The target is a GNAT family protein from an unclassified Paenibacillus, possibly a single domain of it.

Target sequence: MRYAQDEGYWLGIWNNNELVGSIGYLYIDRENEKTEIGYWLGKEYEGKGIIFNSVKVLIHYAFDELKLNKVEIGVATENMKSRAIPEKLGFKHEGELRDYEYINGRFLNRIIYGLKAEEWS

Starting minibinder: GGEAMLRTMDALYDRLARRQAGDPEKVARYRREKAEGRELLEEDIAEWEARGLNLDEFHLDIPGPDDPDAPLPPV

In silico complex, binder last:
């Protein structure tokens, strides 16, 4: 299974035709000049750089090519590895949404991180 | 495998540099980040290969033209 969607920009990570990770824009809101980046990676493929570098490329593309004003990243509050990405890249903590999603029999809170174009340079 | 991953990341940064060629500070930043990112990815690839993980395909693809004169993809 491969991502090739005309509505967004998805980067797929594959092993033996099995999708083991992805990174992309969840939506591009041209009217409000913003987007949200989402990502996941299989635990066996955790490392130092693949998600981090890919997120940086997407931020550059969002600000420099798409001319957006803001990039957001939402992460489950308990996912410390995923939270490290926006925190290391200088995103600001903008809020927490309680019981944002229901996964594997429990509700998860979500932290919203934001980065403005003027903050990225 | 791993070389394809490195080429994909390099190509994404090279695309950014071509599209932003009129802004030397952005081009310099892209080049610096490309080099730094390549080092981290080479370490990851070596660790994955030592563990027997086989990355047959790796697609870090931003949809849209590779031609600097082509219009950007729609949103």
């Amino acid at each position: 299974m491969r991502y090739a969607q005309d509505e967004g920009y998805w980067l797929g990570i594959w092993n033996n035709n099995e999708l083991v990770g992805s990174i992309g824009y969840l939506y591009i809101d041209r009217e409000n000049e913003k987007t949200e980046i989402g990502y996941w990676l299989g635990k066996e493929y955790e490392g130092k750089g693949i998600i981090f570098n890919s997120v940086k490329v997407l931020i550059h593309y969002a600000f420099d090519e798409l001319k957006l004003n803001k990039v957001e990243i939402g992460v489950a509050t308990e996912n410390m590895k995923s939270r490290a990405i926006p925190e290391k890249l200088g995103f600001k903590h903008e809020g927490e949404l309680r019981d944002y999603e229901y996964i594997n029999g429990r509700f998860l809170n979500r932290i919203i991180y934001g980065l403005k174009a003027e903050e990225w340079s | 495998g791993g070389e394809a991953m490195l080429r994909t990341m390099d190509a994404l940064y090279d695309r950014l540099a071509r599209r932003q060629a009129g802004d030397p500070e952005k081009v310099a930043r892209y080049r610096r980040e490309k080099a730094e990112g390549r080092e981290l990815l080479e370490e990851d690839i070596a660790e994955w290969e030592a563990r027997g993980l086989n990355l047959d395909e790796f697609h870090l693809d931003i949809p849209g033209p590779d031609d600097p004169d082509a219009p950007l993809p729609p949103v």

All structures and rankings here are computed, so every statement about binding is a prediction and none is a measurement.

## Step 1: L72F

L72F ranks better than the starting design. Position 72 lies in the binder's C-terminal loop, where leucine makes no lasting contact with the target. Phenylalanine settles against the target's Y9, L11, L58 and Y61. A broad, nonpolar ring suits this patch of aromatic and aliphatic side chains, and it probably gives the tail an anchor. The swap is kept, and this design becomes the incumbent.

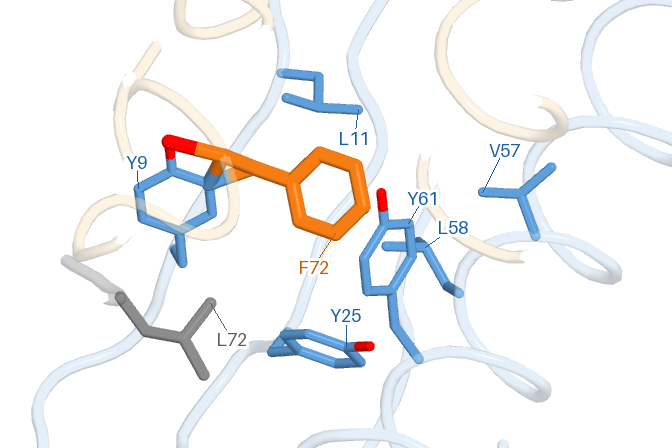
L72F, with the old side chain in gray, the new one in orange and target residues Y9, L11, Y25, V57, L58 and Y61 in blue. In every panel, a dashed line is a polar contact in that particular model; the discussion ignores those that don't recur across predictions.

## Step 2: N54Q

N54Q underperforms the incumbent in silico. In the loop after the binder's second helix, N54 uses its backbone to hydrogen-bond with the target's N15 and N16. Glutamine only grazes N15 and Y45. The binder also moves, and the backbone of its H59 pairs with the target's G12 in place of W14. The longer side chain may fit this loop poorly, so asparagine stays.

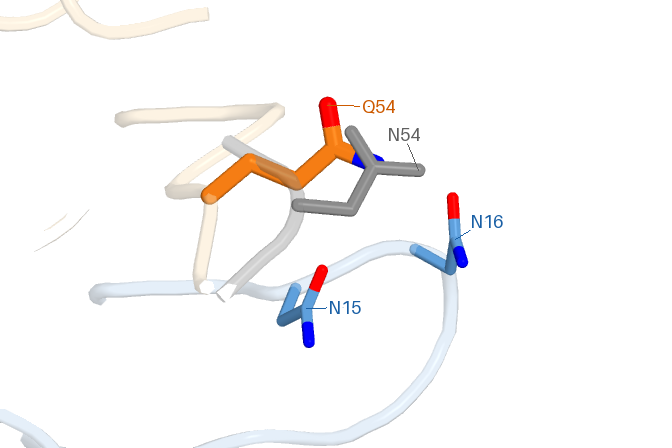
N54Q beside the target's N15 and N16.

## Step 3: R29T+E33K+F72Y

R29T+E33K+F72Y ranks far worse and is dropped. On the second helix, R29 rests against the target's H60 and W120 and hydrogen-bonds to the W120 backbone, whereas threonine hardly reaches the surface. K33 still touches H60 but trades the glutamate's hydrogen bond with it for one to the target's S121 backbone. In the tail, Y72 only brushes the target's Y9 and Y61, perhaps because its hydroxyl is awkward to bury. Any of the three swaps could contribute to the decline.

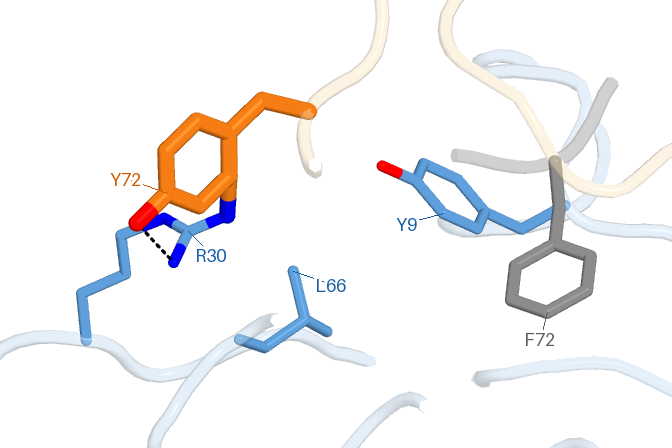
F72Y with the target's Y9, R30 and L66.

## Step 4: V75T

V75T leaves the ranking essentially unchanged. This is the binder's last residue, and neither valine nor the similarly shaped threonine holds a contact with the target. An added hydroxyl at a free chain end probably has little to act on. Valine is retained.

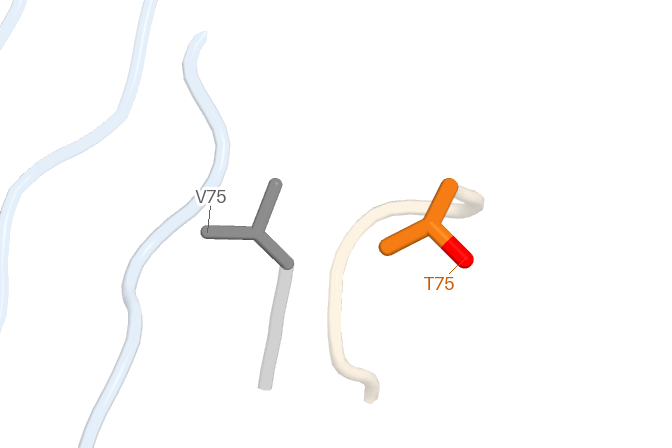
V75T, with no target residue near enough to be drawn.

## Step 5: H59Y

H59Y outperforms the incumbent in silico and replaces it. On the binder's strand, both histidine and tyrosine pair backbone to backbone with the target's W14 and lie against that residue. The partner is the same, so the gain may come from the larger ring covering the tryptophan more fully. New contacts elsewhere could also help: the binder's Q20 hydrogen-bonds to the target's E65, and its P73 meets the target's Y25.

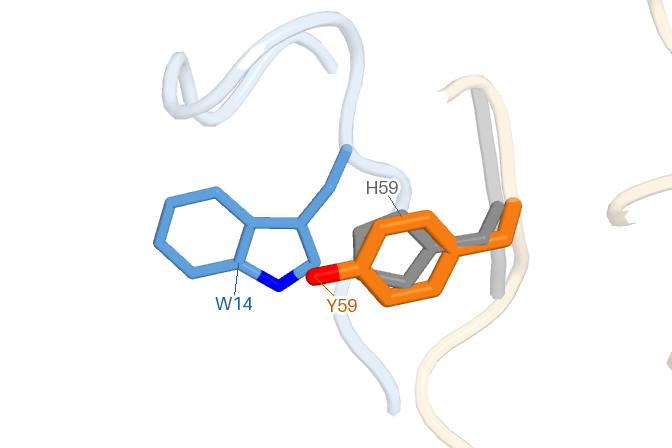
H59Y next to the target's W14.

## Step 6: L40Y

With L40Y, the design ranks about level with the incumbent. Leucine on the second helix skims the target's K48 and G49, while tyrosine makes fuller contact with K48. A ring can lie along a lysine's aliphatic stem, but here that brings no evident benefit, and the swap is not adopted.

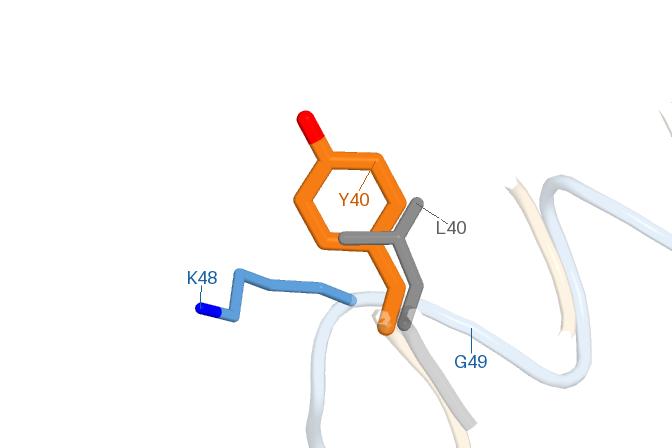
L40Y with the target's K48 and G49.

## Step 7: F58Q

F58Q underperforms by a wide margin. From the binder's strand, F58 reaches the target's I13, N15, Y45 and I50, a largely nonpolar group. Glutamine keeps none of these contacts, and the backbone hydrogen bond from the binder's G37 to the target's N53 also disappears. A flexible amide is probably a poor substitute for a ring on this surface. Phenylalanine stays.

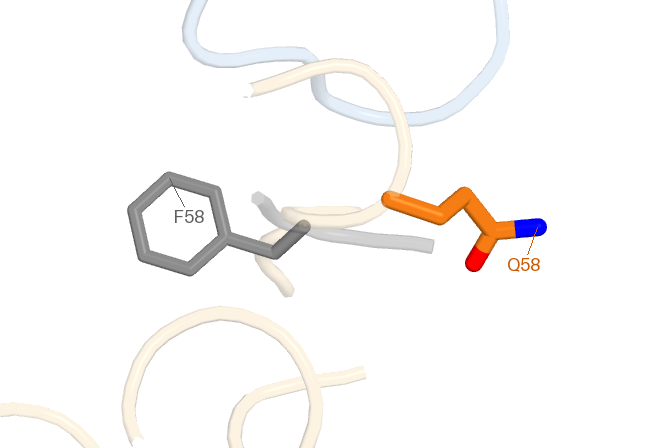
F58Q, with no target residue close enough to show.

## Step 8: P73R

P73R ranks much like the incumbent. The tail proline touches the target's Y25, Y61 and L66, while arginine finds no stable partner. Since those contacts can go at little cost, they appear secondary to the ones made by neighbouring F72. The incumbent keeps its proline.

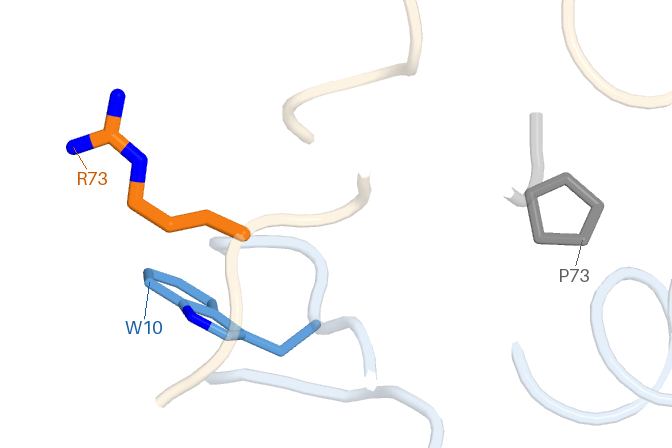
P73R near the target's W10.

## Step 9: P74F

P74F makes no appreciable difference to the ranking. Proline and phenylalanine both lean on the target's Y9 from the binder's tail. The larger ring finds no further partner, and the binder's F72 loses touch with the target's L11. Extra aromatic bulk here seems to add nothing overall, so it is left out.

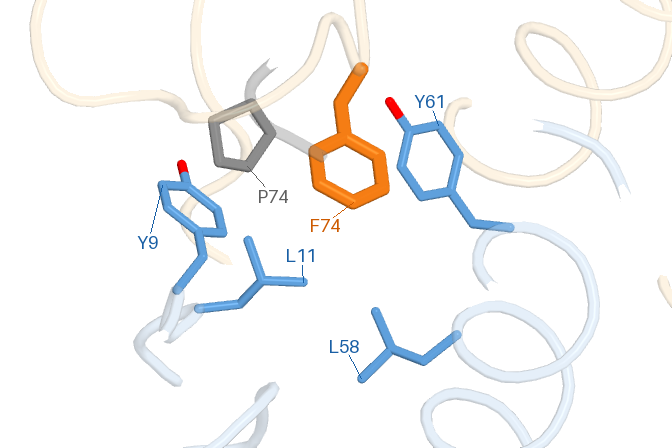
P74F with the target's Y9, L11, L58 and Y61.

## Step 10: E57I

E57I comes out roughly even with the incumbent. Just before the binder's strand, E57 touches the target's N16 and pairs with its backbone. With isoleucine the binder sits differently, and residue 57 meets the target's L11, I13 and I50, while the binder's W48 gives up its side-chain contacts with the target's Y45 and E46. The new nonpolar contacts may simply offset the losses. The swap is not carried forward.

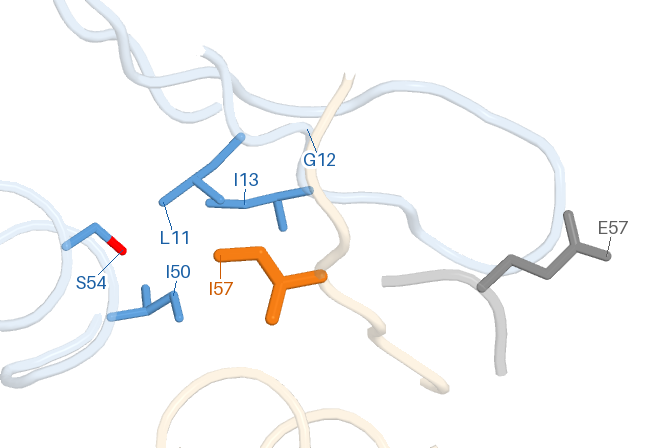
E57I with the target's L11, G12, I13, I50 and S54.

## Step 11: Q20N+N54S+G64N

Q20N+N54S+G64N ranks better, and all three swaps pass into the new incumbent. On the first helix, N20 keeps the glutamine's hydrogen bond to the target's E65 but no longer reaches D64. In the loop, S54 preserves the backbone hydrogen bonds to the target's N15 and N16 and adds a side-chain bond to N16. Position 64, after the binder's strand, stays clear of the target as either glycine or asparagine.

The serine's extra bond is a plausible source of the gain, and a preference for short polar residues there would fit the N54Q result. No swap is tested alone, however, so the credit belongs to the set.

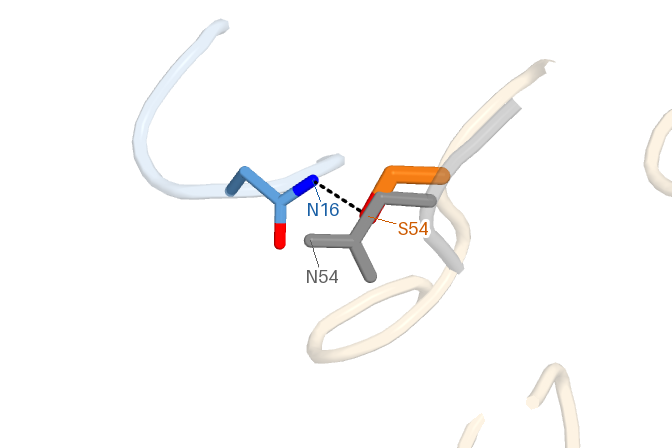
N54S beside the target's N16.

## Step 12: L40Q+L53N+F58Y

The design carrying L40Q+L53N+F58Y ranks far below the incumbent and is set aside. On the second helix, residue 40 exchanges its contact with the target's K48 for a hydrogen bond to the target's N53. In the following loop, replacing the binder's L53 with asparagine removes a nonpolar contact with the target's Y45.

The binder's Y58 leaves the phenylalanine's site among the target's N15, Y45 and I50, pairing instead with the G12 backbone and touching W14. This suggests that the strand has slipped out of register. It echoes the loss of that site with F58Q, although the hydroxyl cannot be singled out from the other changes.

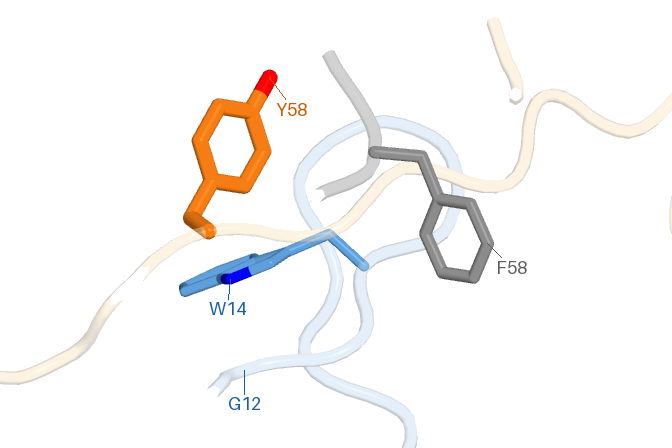
F58Y with the target's G12 and W14.

## Step 13: L16T+Y59I+F72W

L16T+Y59I+F72W underperforms heavily in silico. On the first helix, L16 lies against the target's H60 and Y61, while the smaller threonine only glances off E65. On the strand, I59 still touches the target's W14 but lacks the backbone pairing. In the tail, W72 retains the target's Y9, Y25 and L58 and loses L11 and Y61. Each swap gives something up, so the cost cannot be assigned to one, and none is kept.

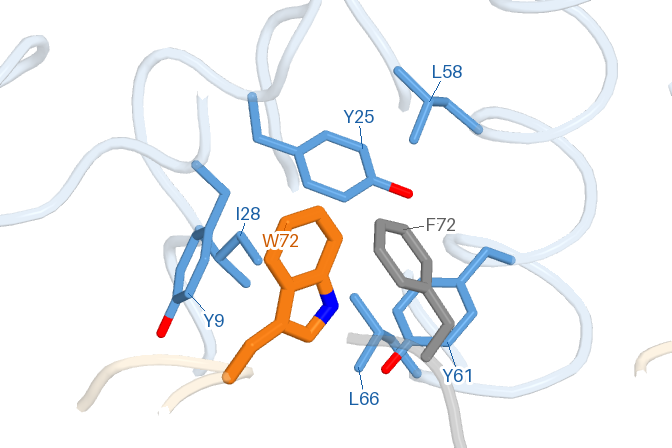
F72W with the target's Y9, Y25, I28, L58, Y61 and L66.

## Step 14: Y59D

Y59D ranks far worse. Aspartate loses both the side-chain contact and the backbone pairing with the target's W14, and pairs with G12 instead. The binder is displaced, and its L12 parts from the target's Y61. A small, charged side chain cannot cover a tryptophan as histidine or tyrosine can, which suggests that a ring at 59 helps hold the strand in register. Tyrosine remains.

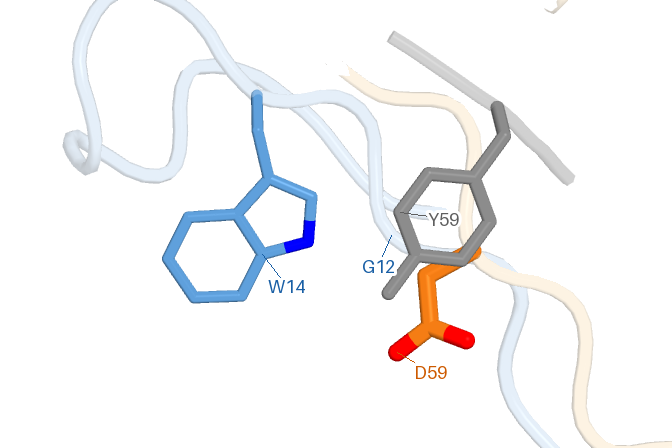
Y59D with the target's G12 and W14.

## Step 15: I62E

For I62E, the ranking is again far worse. Isoleucine, just past the binder's strand, has only a marginal contact with the target's L11, and glutamate has none. That small loss does not explain so large a drop. The binder's S54 and E57 also lose backbone hydrogen bonds to the target's N16, so the charge may unsettle the wider segment. The swap is discarded.

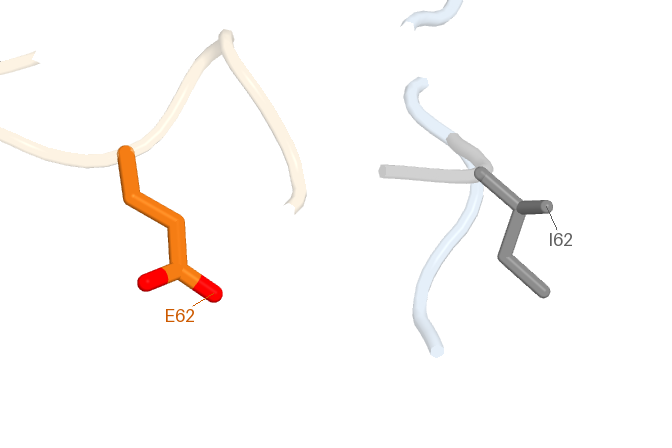
I62E, with no target residue within drawing range.

## Step 16: R51I

R51I underperforms the incumbent sharply. At the end of the second helix, arginine hydrogen-bonds to the backbone of the target's E44. Isoleucine has neither the reach nor a side-chain donor and makes no lasting contact. The binder repositions, and its W48 loses a hydrogen bond to the target's E46 backbone. Arginine probably helps fasten the helix to this target loop, and it is retained.

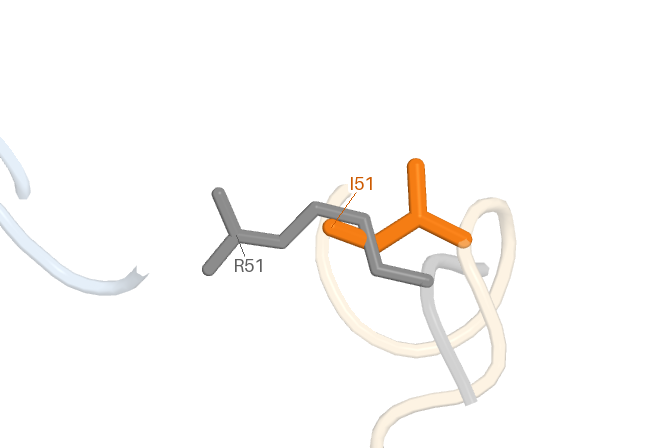
R51I, with no target residue near enough to appear.

## Step 17: L60G

L60G falls far behind the incumbent in the ranking. Leucine on the binder's strand rests against the target's L11, while glycine makes only faint contact with W10 and L11. The binder changes position, and even its distant R29 loses contact with the target's W120. Glycine removes nonpolar surface and makes a strand more flexible, and both effects may matter. Leucine stays.

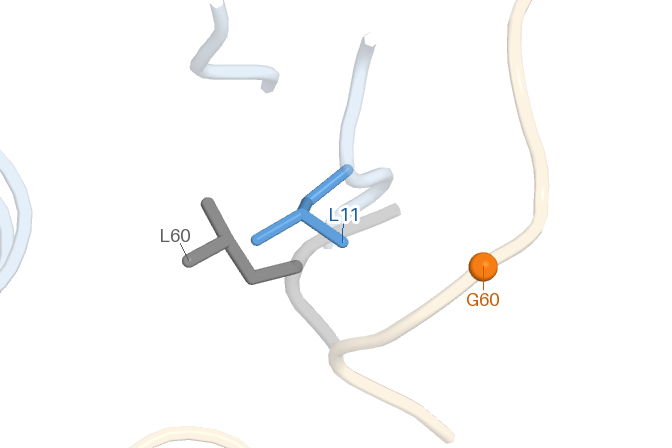
L60G beside the target's L11.

## Step 18: L41M

L41M ranks on a par with the incumbent. On the second helix, leucine touches the target's I50, and methionine keeps that contact while also reaching G49. Either medium-sized nonpolar side chain seems to serve, so the incumbent stands.

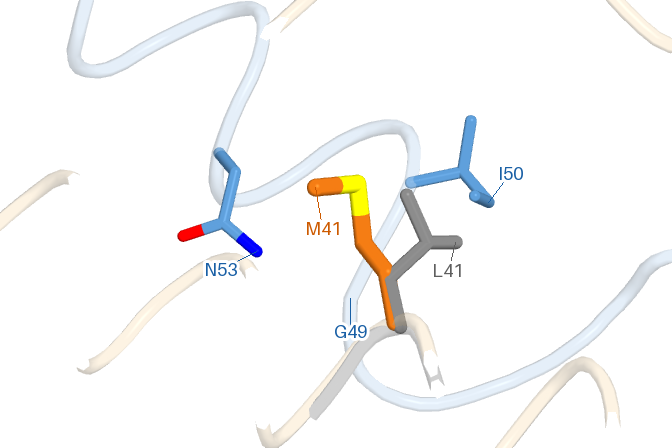
L41M with the target's G49, I50 and N53.

## The resulting design

The best design overall is the one from step 11, carrying Q20N+N54S+H59Y+G64N+L72F. It ranks far better than the start, and its interface is predicted with confidence.

Final sequence: GGEAMLRTMDALYDRLARRNAGDPEKVARYRREKAEGRELLEEDIAEWEARGLSLDEFYLDIPNPDDPDAPFPPV

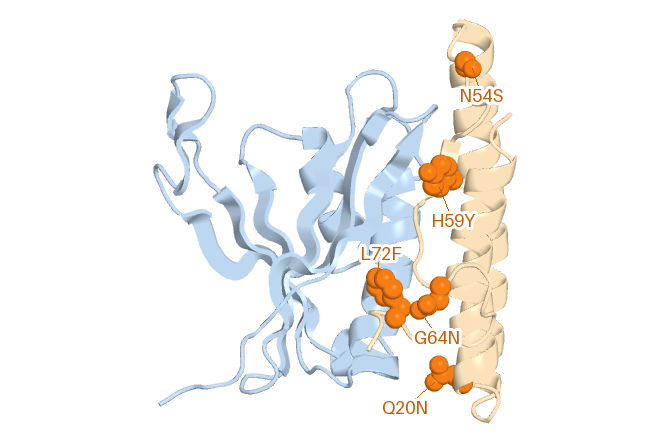
The final complex, with the target in pale blue, the binder in pale orange and the side chains that differ from the start as orange spheres.

## What the predictions favor

The predictions favor a binder strand paired with the target's G12 to N16 stretch and held there by large side chains. That means phenylalanine at binder position 58 against the target's Y45 and I50, tyrosine at 59 against W14, and leucine at 60 against L11. Isoleucine is preferred to glutamate at 62, for reasons that remain unclear. A short polar residue at 54 appears to suit the target's N15 and N16.

In the tail, the favored anchor is phenylalanine at 72, among the target's Y9, L11, Y25, L58 and Y61. On the second helix, it is arginine at 51, reaching the backbone of the target's E44. The modelled helices also bring the binder's L12 and L16 to the target's Y61, R19 to E65, K26 to D64, and R29 and E33 to H60, although none of these is tested singly.

The changes to avoid are glutamine at 54 or 58, aspartate at 59, glycine at 60, glutamate at 62 and isoleucine at 51. Tyrosine at 58 and tyrosine or tryptophan at 72 are suspect too, though they appear only in combinations. The single swaps tried at 40, 41, 57 and 73 to 75 hardly move the ranking, so the predictions leave more freedom there.